Mutations in a minibinder against a DUF2249 protein

The target is a DUF2249 domain-containing protein from Campylobacterota.

Target sequence: MSEFTKIDLDARALEHPKPLEQAIRALRELNDENYLYMLHRKNPIPFIDLASEQGFQTLSREDETGNWHILIAKNPSVTLEELLRV

Starting binder sequence: RRVRVTIEPRELDGRRFYRATARVEGRPPVRIDFAFSSGETTEFRFEDENGELSEVARRATASPGATVTEADLESMARIAELIAELALDR

A model of the two together, with the target as the first chain:
């Protein structure tokens, strides 16, 4: 019942504007039963702000190698901290 | 449903950026701002609900010699269109 499907997006090798385009497309696929897990070379603050304004939960965290992990969920019952793998 | 996008250069506090506005009949317009600096493109939202700038907008700069290409304009328009389409799904 509480299992959530992961949508993976590794944007570390993508050049502008592909990370933003693909991230926005992923937002459109979000529902109450999945979540987005994105990897990026930078903290994509504009995308995170956009997702938050659209009512999604957001969490971003830098790992020890300088890569950014960004988690987005539509379902307010999701605890993003528990899904983070940093 | 047709989305119309306009892109206009803007300046605030000496900082140059581009504002893409996506309009769908019967819906509030969607705006997203873009800055080009140091060989990179930074996307940000310019918030002026009470005249305040977002943290990203305060840090955004455009390089004096930066040139916006036709491909950059098309990318900005496509992104604005995608955001407007996301809002339609609500």
């Amino acid at each position: 019942m509480s299992e959530f499907t992961k949508i993976d997006l590794d944007a570390r090798a993508l050049e502008h504007p592909k990370p933003l385009e693909q991230a926005i497309r992923a937002l459109r696929e979000l529902n109450d039963e999945n979540y987005l897990y994105m990897l990026h070379r930078k903290n994509p603050i504009p995308f995170i702000d956009l997702a938050s304004e659209q009512g999604f939960q957001t969490l971003s965290r830098e790992d020890e190698t300088g890569n950014w992990h960004i988690l987005i969920a539509k379902n307010p019952s999701v605890t993003l901290e528990e899904l983070l793998r940093v | 449903r047709r989305v119309r996008v306009t892109i206009e250069p803007r300046e605030l506090d000496g900082r140059r950026f581009y504002r893409a506005t996506a309009r769908v009949e019967g819906r509030p317009p969607v705006r997203i701002d873009f800055a080009f600096s140091s060989g990179e493109t930074t996307e940000f939202r310019f918030e002026d609900e009470n005249g305040e700038l977002s943290e990203v907008a305060r840090r955004a700069t455009a390089s004096p010699g930066a040139t916006v290409t036709e491909a950059d304009l098309e990318s900005m328009a496509r992104i604005a269109e995608l955001i407007a389409e996301l809002a339609l799904d609500r």

Every structure and outcome here comes from a prediction, not from a measurement.

Candidate 1. The mutation is F to H at position 44, in the binder's fourth strand, where phenylalanine grazes target P46. The candidate ranks lower than the starting design, which remains the running best. No reliable pose emerges, but histidine may be too polar for this spot.

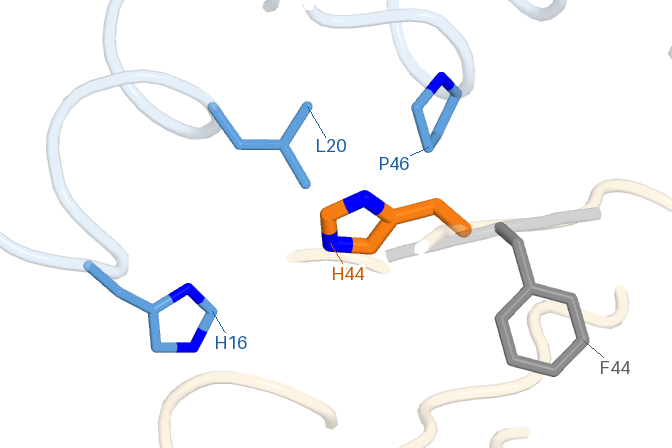
F to H at position 44, overlaid on the earlier pose near target H16, L20 and P46, with the old side chain gray, the new one orange and target residues blue. Each close-up shows one of several predicted models, with close polar atoms joined by dashes; the text counts only contacts that most of the models share.

Candidate 2. The same light contact with target P46 is tested by F to A at position 44. The calculation disfavors it and leaves the binder's placement uncertain. Together with the histidine result, this suggests that the position needs a large nonpolar side chain.

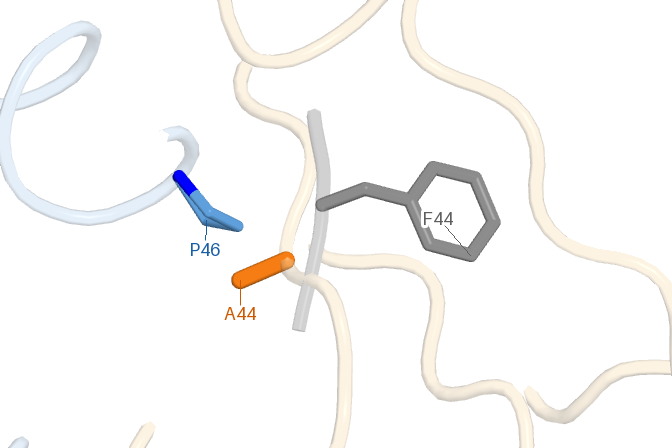
F to A at position 44, overlaid on the earlier pose beside target P46.

Candidate 3. R to K at position 90 changes the binder's last residue, which rests against target Q54. Predicted binding is essentially unchanged, so arginine stays. Lysine hydrogen-bonds to the backbone of Q54, and one long, positive side chain seems to serve as well as the other.

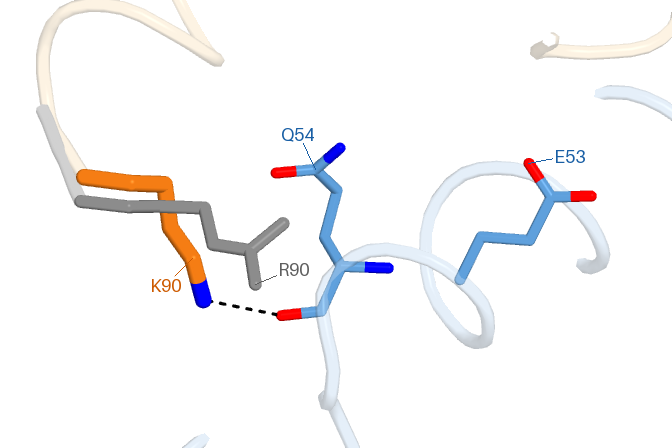
R to K at position 90, with target E53 and Q54.

Candidate 4. In the binder's second helix, I to W at position 79 replaces a side chain lying against target L20. This is predicted to impair binding severely and is set aside. The complex has no dependable pose, perhaps because the bulky indole cannot fit where isoleucine sits.

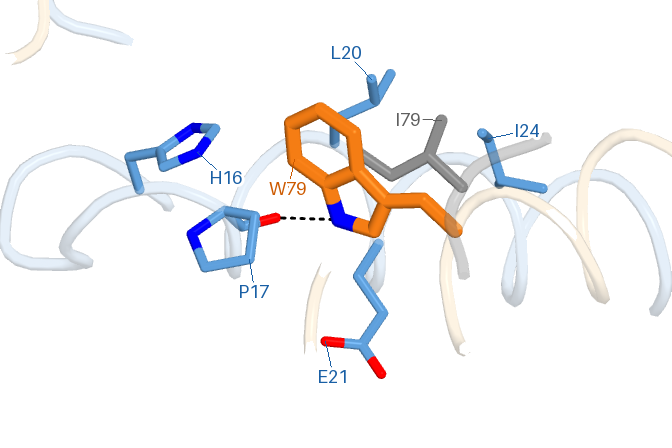
I to W at position 79, among target H16, P17, L20, E21 and I24.

Candidate 5. V to L at position 56 alters a residue of the binder's first helix that has no consistent target contact. The ranking barely moves, and valine is retained. Leucine reaches target D49, while binder E85 settles against target R28. A hydrocarbon probably gains little from meeting a charged aspartate.

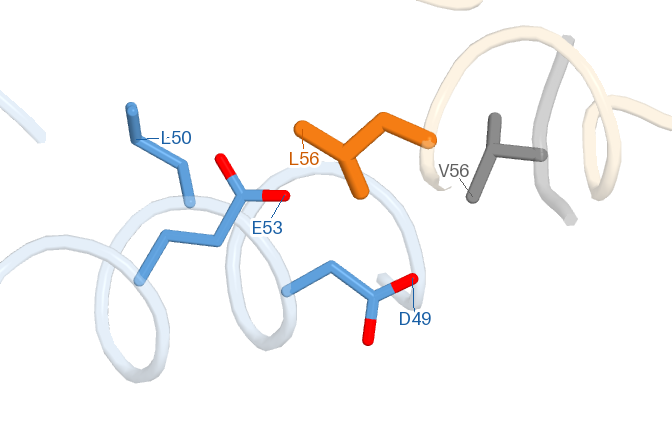
V to L at position 56, with the old binder overlaid on the new pose near target D49, L50 and E53.

Candidate 6. Two mutations share the second helix: R to K at position 78 and L to Y at position 86. Arginine forms a salt bridge with target E21, and leucine touches target L27, R28 and Q54. The pair is predicted to diminish binding and is dropped. No pose is trustworthy. Lysine's shorter reach or tyrosine's bulk could be responsible.

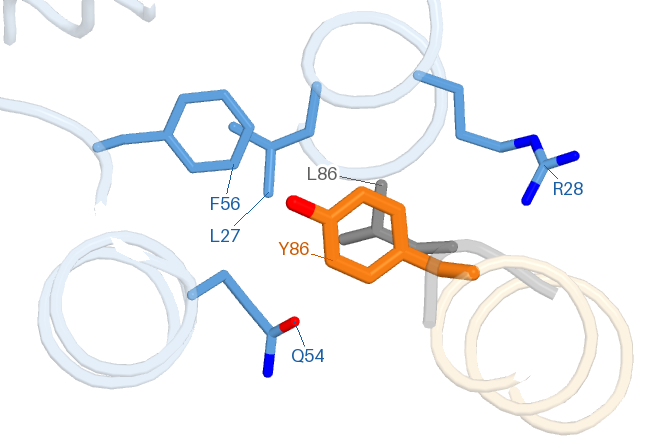
L to Y at position 86, with target L27, R28, Q54 and F56.

Candidate 7. I to M at position 79 comes with E to Q at position 85. Isoleucine contacts target L20, and glutamate pairs with the charge of target R28. The candidate ranks about level with the running best and is not adopted. Methionine touches target L20 and E21, while glutamine lies along R28 and hydrogen-bonds to it. Binder F44 gains target L50 and binder L82 loses target E21, so gains and losses may cancel.

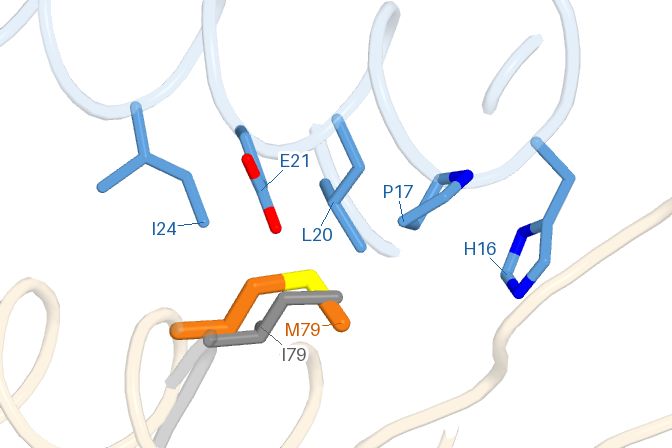
I to M at position 79, among target H16, P17, L20, E21 and I24.

Candidate 8. L to D at position 86 exchanges the leucine nestled among target L27, R28 and Q54. The calculation strongly disfavors it, so leucine stays. No convincing pose is found. A short, charged side chain probably gives up nonpolar packing that the nearby arginine cannot make up for.

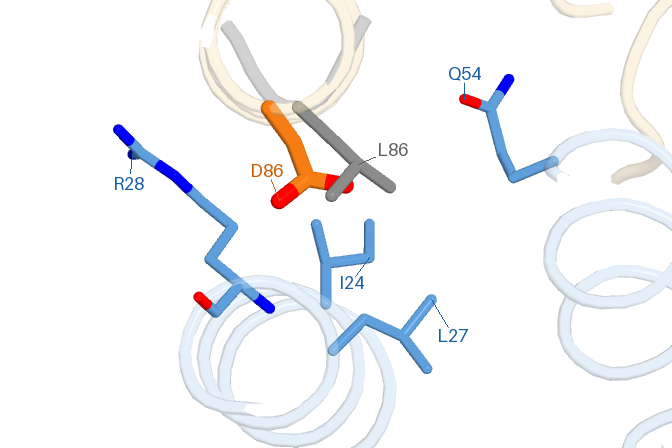
L to D at position 86, overlaid on the earlier pose near target I24, L27, R28 and Q54.

Candidate 9. In the fourth strand, T to N at position 41 replaces a residue that leans on target H16. Predicted binding holds about steady, and the running best stands. Asparagine only brushes H16, and binder E40 loses its salt bridge to target K42. The contacts do not explain why this costs so little.

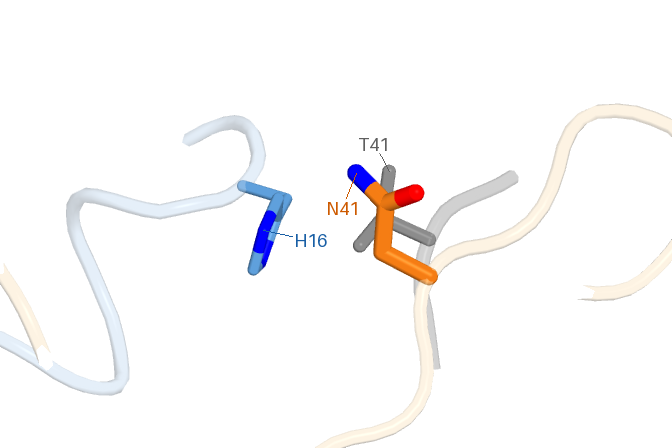
T to N at position 41, beside target H16.

Candidate 10. L to F at position 86 puts an aromatic ring where leucine meets target L27, R28 and Q54. It ranks lower and is not kept. The pose is unresolved, but since phenylalanine is also hydrophobic, the site appears to select for leucine's size and shape as well.

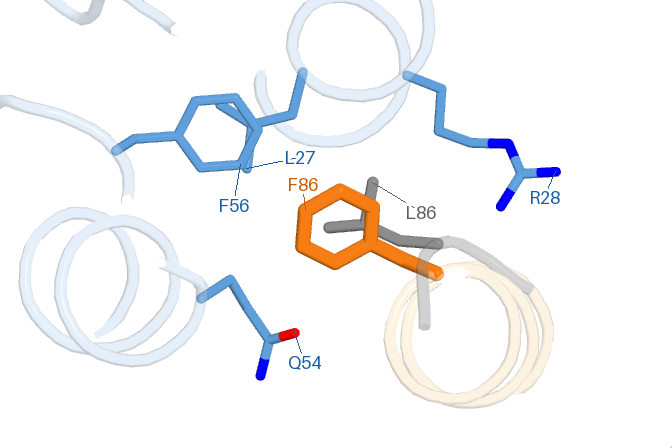
L to F at position 86, with target L27, R28, Q54 and F56.

Candidate 11. E to L at position 85 replaces the second-helix glutamate that forms a salt bridge with target R28. The mutation is predicted to boost binding, and this candidate becomes the running best. Leucine lies against R28, and binder F44, I79 and L86 pick up target L50, E21 and F56, respectively. Leucine plausibly suits the arginine's hydrocarbon stem, while binder D89 still answers its charge.

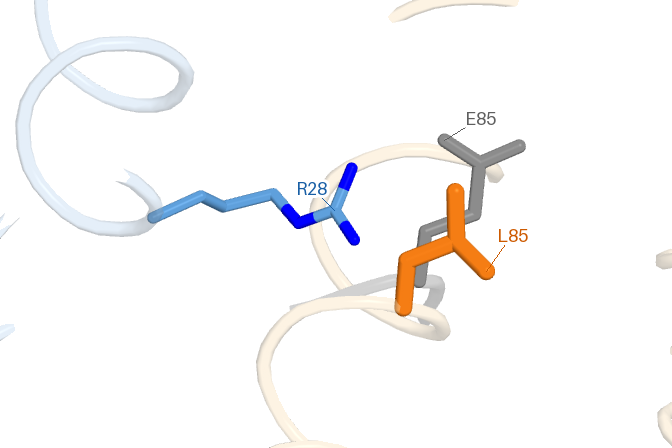
E to L at position 85, beside target R28.

Candidate 12. F to Q at position 36 is combined with R to Y at position 78. The phenylalanine, in the third strand, has no persistent target contact, and the arginine touches target E21 close to the like charge of target R25. This candidate ranks far lower than the running best and is discarded. It has no reliable pose. Glutamine might unsettle the binder's fold, or tyrosine might forfeit the attraction to E21, but the effects cannot be separated.

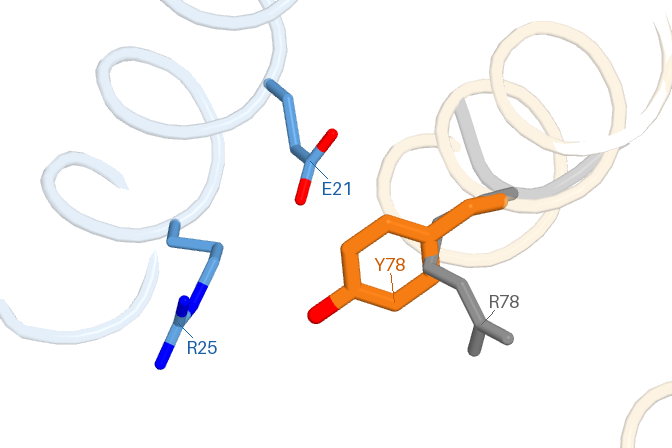
R to Y at position 78, with target E21 and R25.

Candidate 13. The mutations are S to I at position 75 and R to S at position 90. The serine, in the second helix, touches target P17. The arginine rests on target Q54 and hydrogen-bonds to its backbone, near the positive target K74. Together they are predicted to impair binding, and neither is kept. Isoleucine spans target P17, K18 and E21, and the new serine hydrogen-bonds to Q54. Crowding at position 75 or lost packing at position 90 could account for the drop.

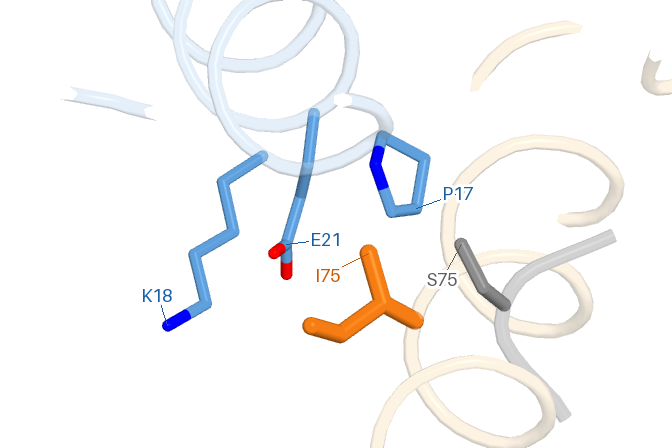
S to I at position 75, with target P17, K18 and E21.

Candidate 14. F to I at position 46 changes a fourth-strand residue that sits against target L50. The calculation shows no real preference, so phenylalanine stays. Isoleucine keeps the contact, suggesting that it does not require an aromatic ring.

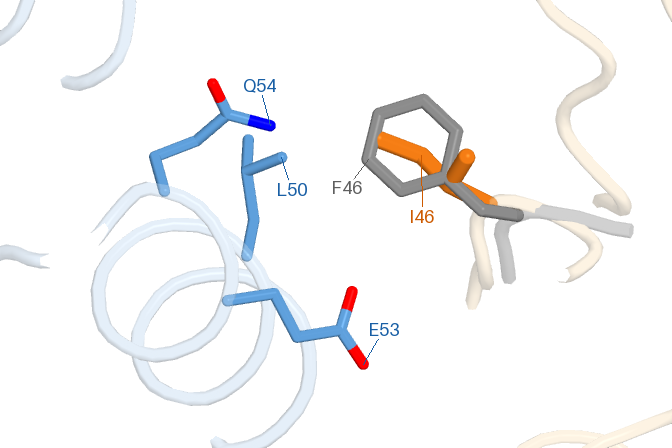
F to I at position 46, with target L50, E53 and Q54.

Candidate 15. I to R at position 83 accompanies L to D at position 85, both in the second helix. Isoleucine touches target I24 and L50, and leucine touches target R28. The combination is predicted to diminish binding sharply, leaving the running best in place. The binder cannot be placed with confidence. Burying a charge against I24 and L50 is probably costly, though losing leucine at position 85 may contribute too.

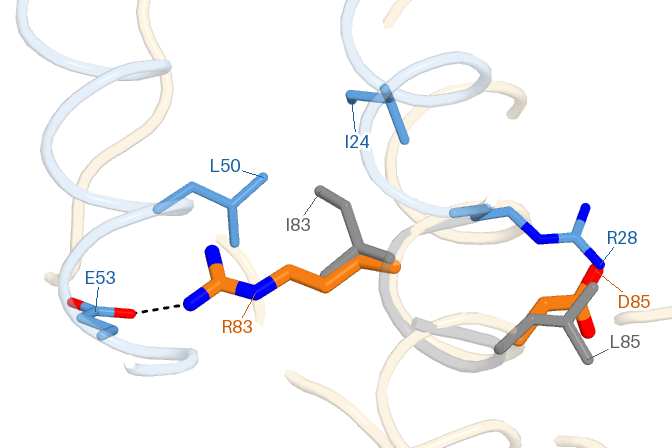
I to R at position 83 and L to D at position 85, with target I24, R28, L50 and E53.

Candidate 16. S to A at position 75 removes the hydroxyl from the residue touching target P17. Favored by the calculation, this becomes the running best, with binder L85 carried along. Alanine keeps the P17 contact, and binder R78 no longer sits close to target R25. A methyl group probably suits the nonpolar proline ring, and reduced charge repulsion may help.

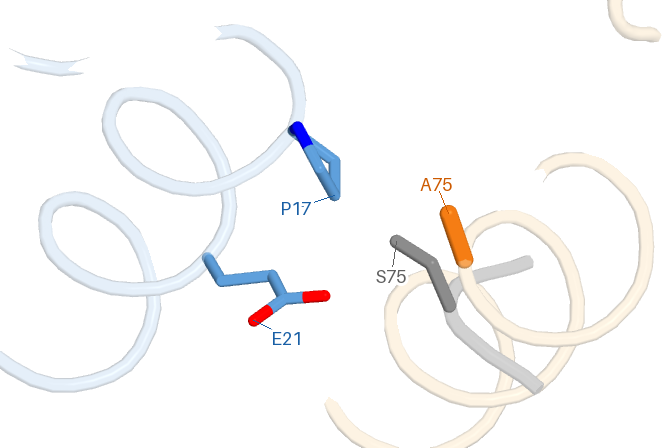
S to A at position 75, with target P17 and E21.

Candidate 17. At the end of the second helix, D to N at position 89 swaps the aspartate salt-bridged to target R28 for its amide. The candidate ranks far lower, so aspartate stays. Asparagine makes no lasting target contact, binder L82 loses target E21 and I24, and binder F36 now meets target H16. Because the two side chains are similar in size, the negative charge is probably what anchors this end of the helix.

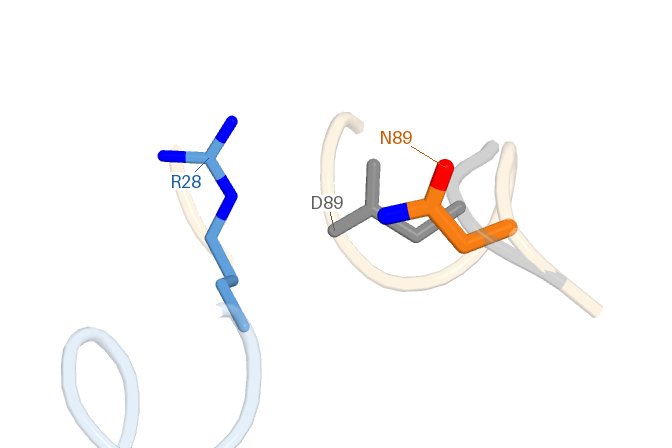
D to N at position 89, beside target R28.

Candidate 18. T to I at position 41 is paired with F to I at position 46. In the running best, the threonine has no stable target contact and the phenylalanine rests on target L50. The pair is predicted to improve binding greatly, and both are kept. Binder I41 lies against target H16 and makes a backbone hydrogen bond to it, while binder I46 retains L50. The mutation at position 46 made little difference in candidate 14, which points to I41, perhaps seating the strand against the histidine ring. However, I41 is never tested alone, so the two may act together.

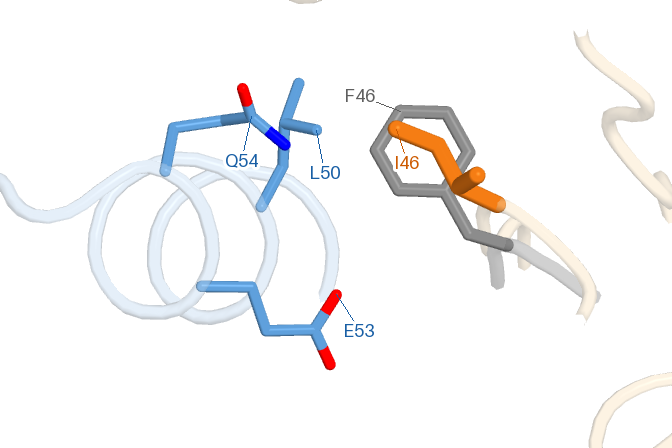
F to I at position 46, shown with target L50, E53 and Q54.

Candidate 18 is the best overall. It carries I41, I46, A75 and L85, ranks far higher than the starting design and has a confidently predicted interface.

Final binder sequence: RRVRVTIEPRELDGRRFYRATARVEGRPPVRIDFAFSSGEITEFRIEDENGELSEVARRATASPGATVTEADLEAMARIAELIALLALDR

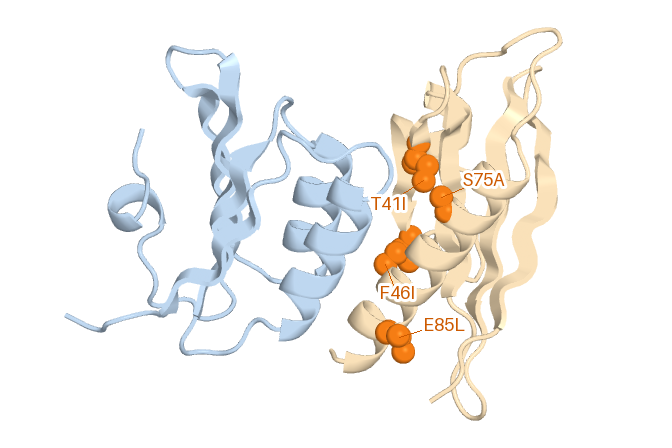
The final complex, with the target pale blue, the binder pale orange and the side chains that differ from the start as orange spheres.

For this target, the predictions favor a closely fitted nonpolar surface built from a helix and a strand. On the binder's helix, a small A75 meets target P17, and the aliphatic I79, L82, I83 and L86 cover a patch that includes target L20, I24, L27, L50 and F56. On the binder's strand, I41 meets target H16, and the ring of F44 sits among target L20, P46, F47 and L50. Binder position 46 appears to accept either isoleucine or phenylalanine.

Around that surface, the predictions favor complementary charges: binder E40, R45, R78 and D89 pair with target K42, E53, E21 and R28, respectively. Target R28 seems best served by an acid at binder position 89 together with a leucine at 85. The calculations argue against neutralizing binder D89, putting histidine or alanine at 44, enlarging 79 to tryptophan, or placing an acid or an aromatic ring at 86.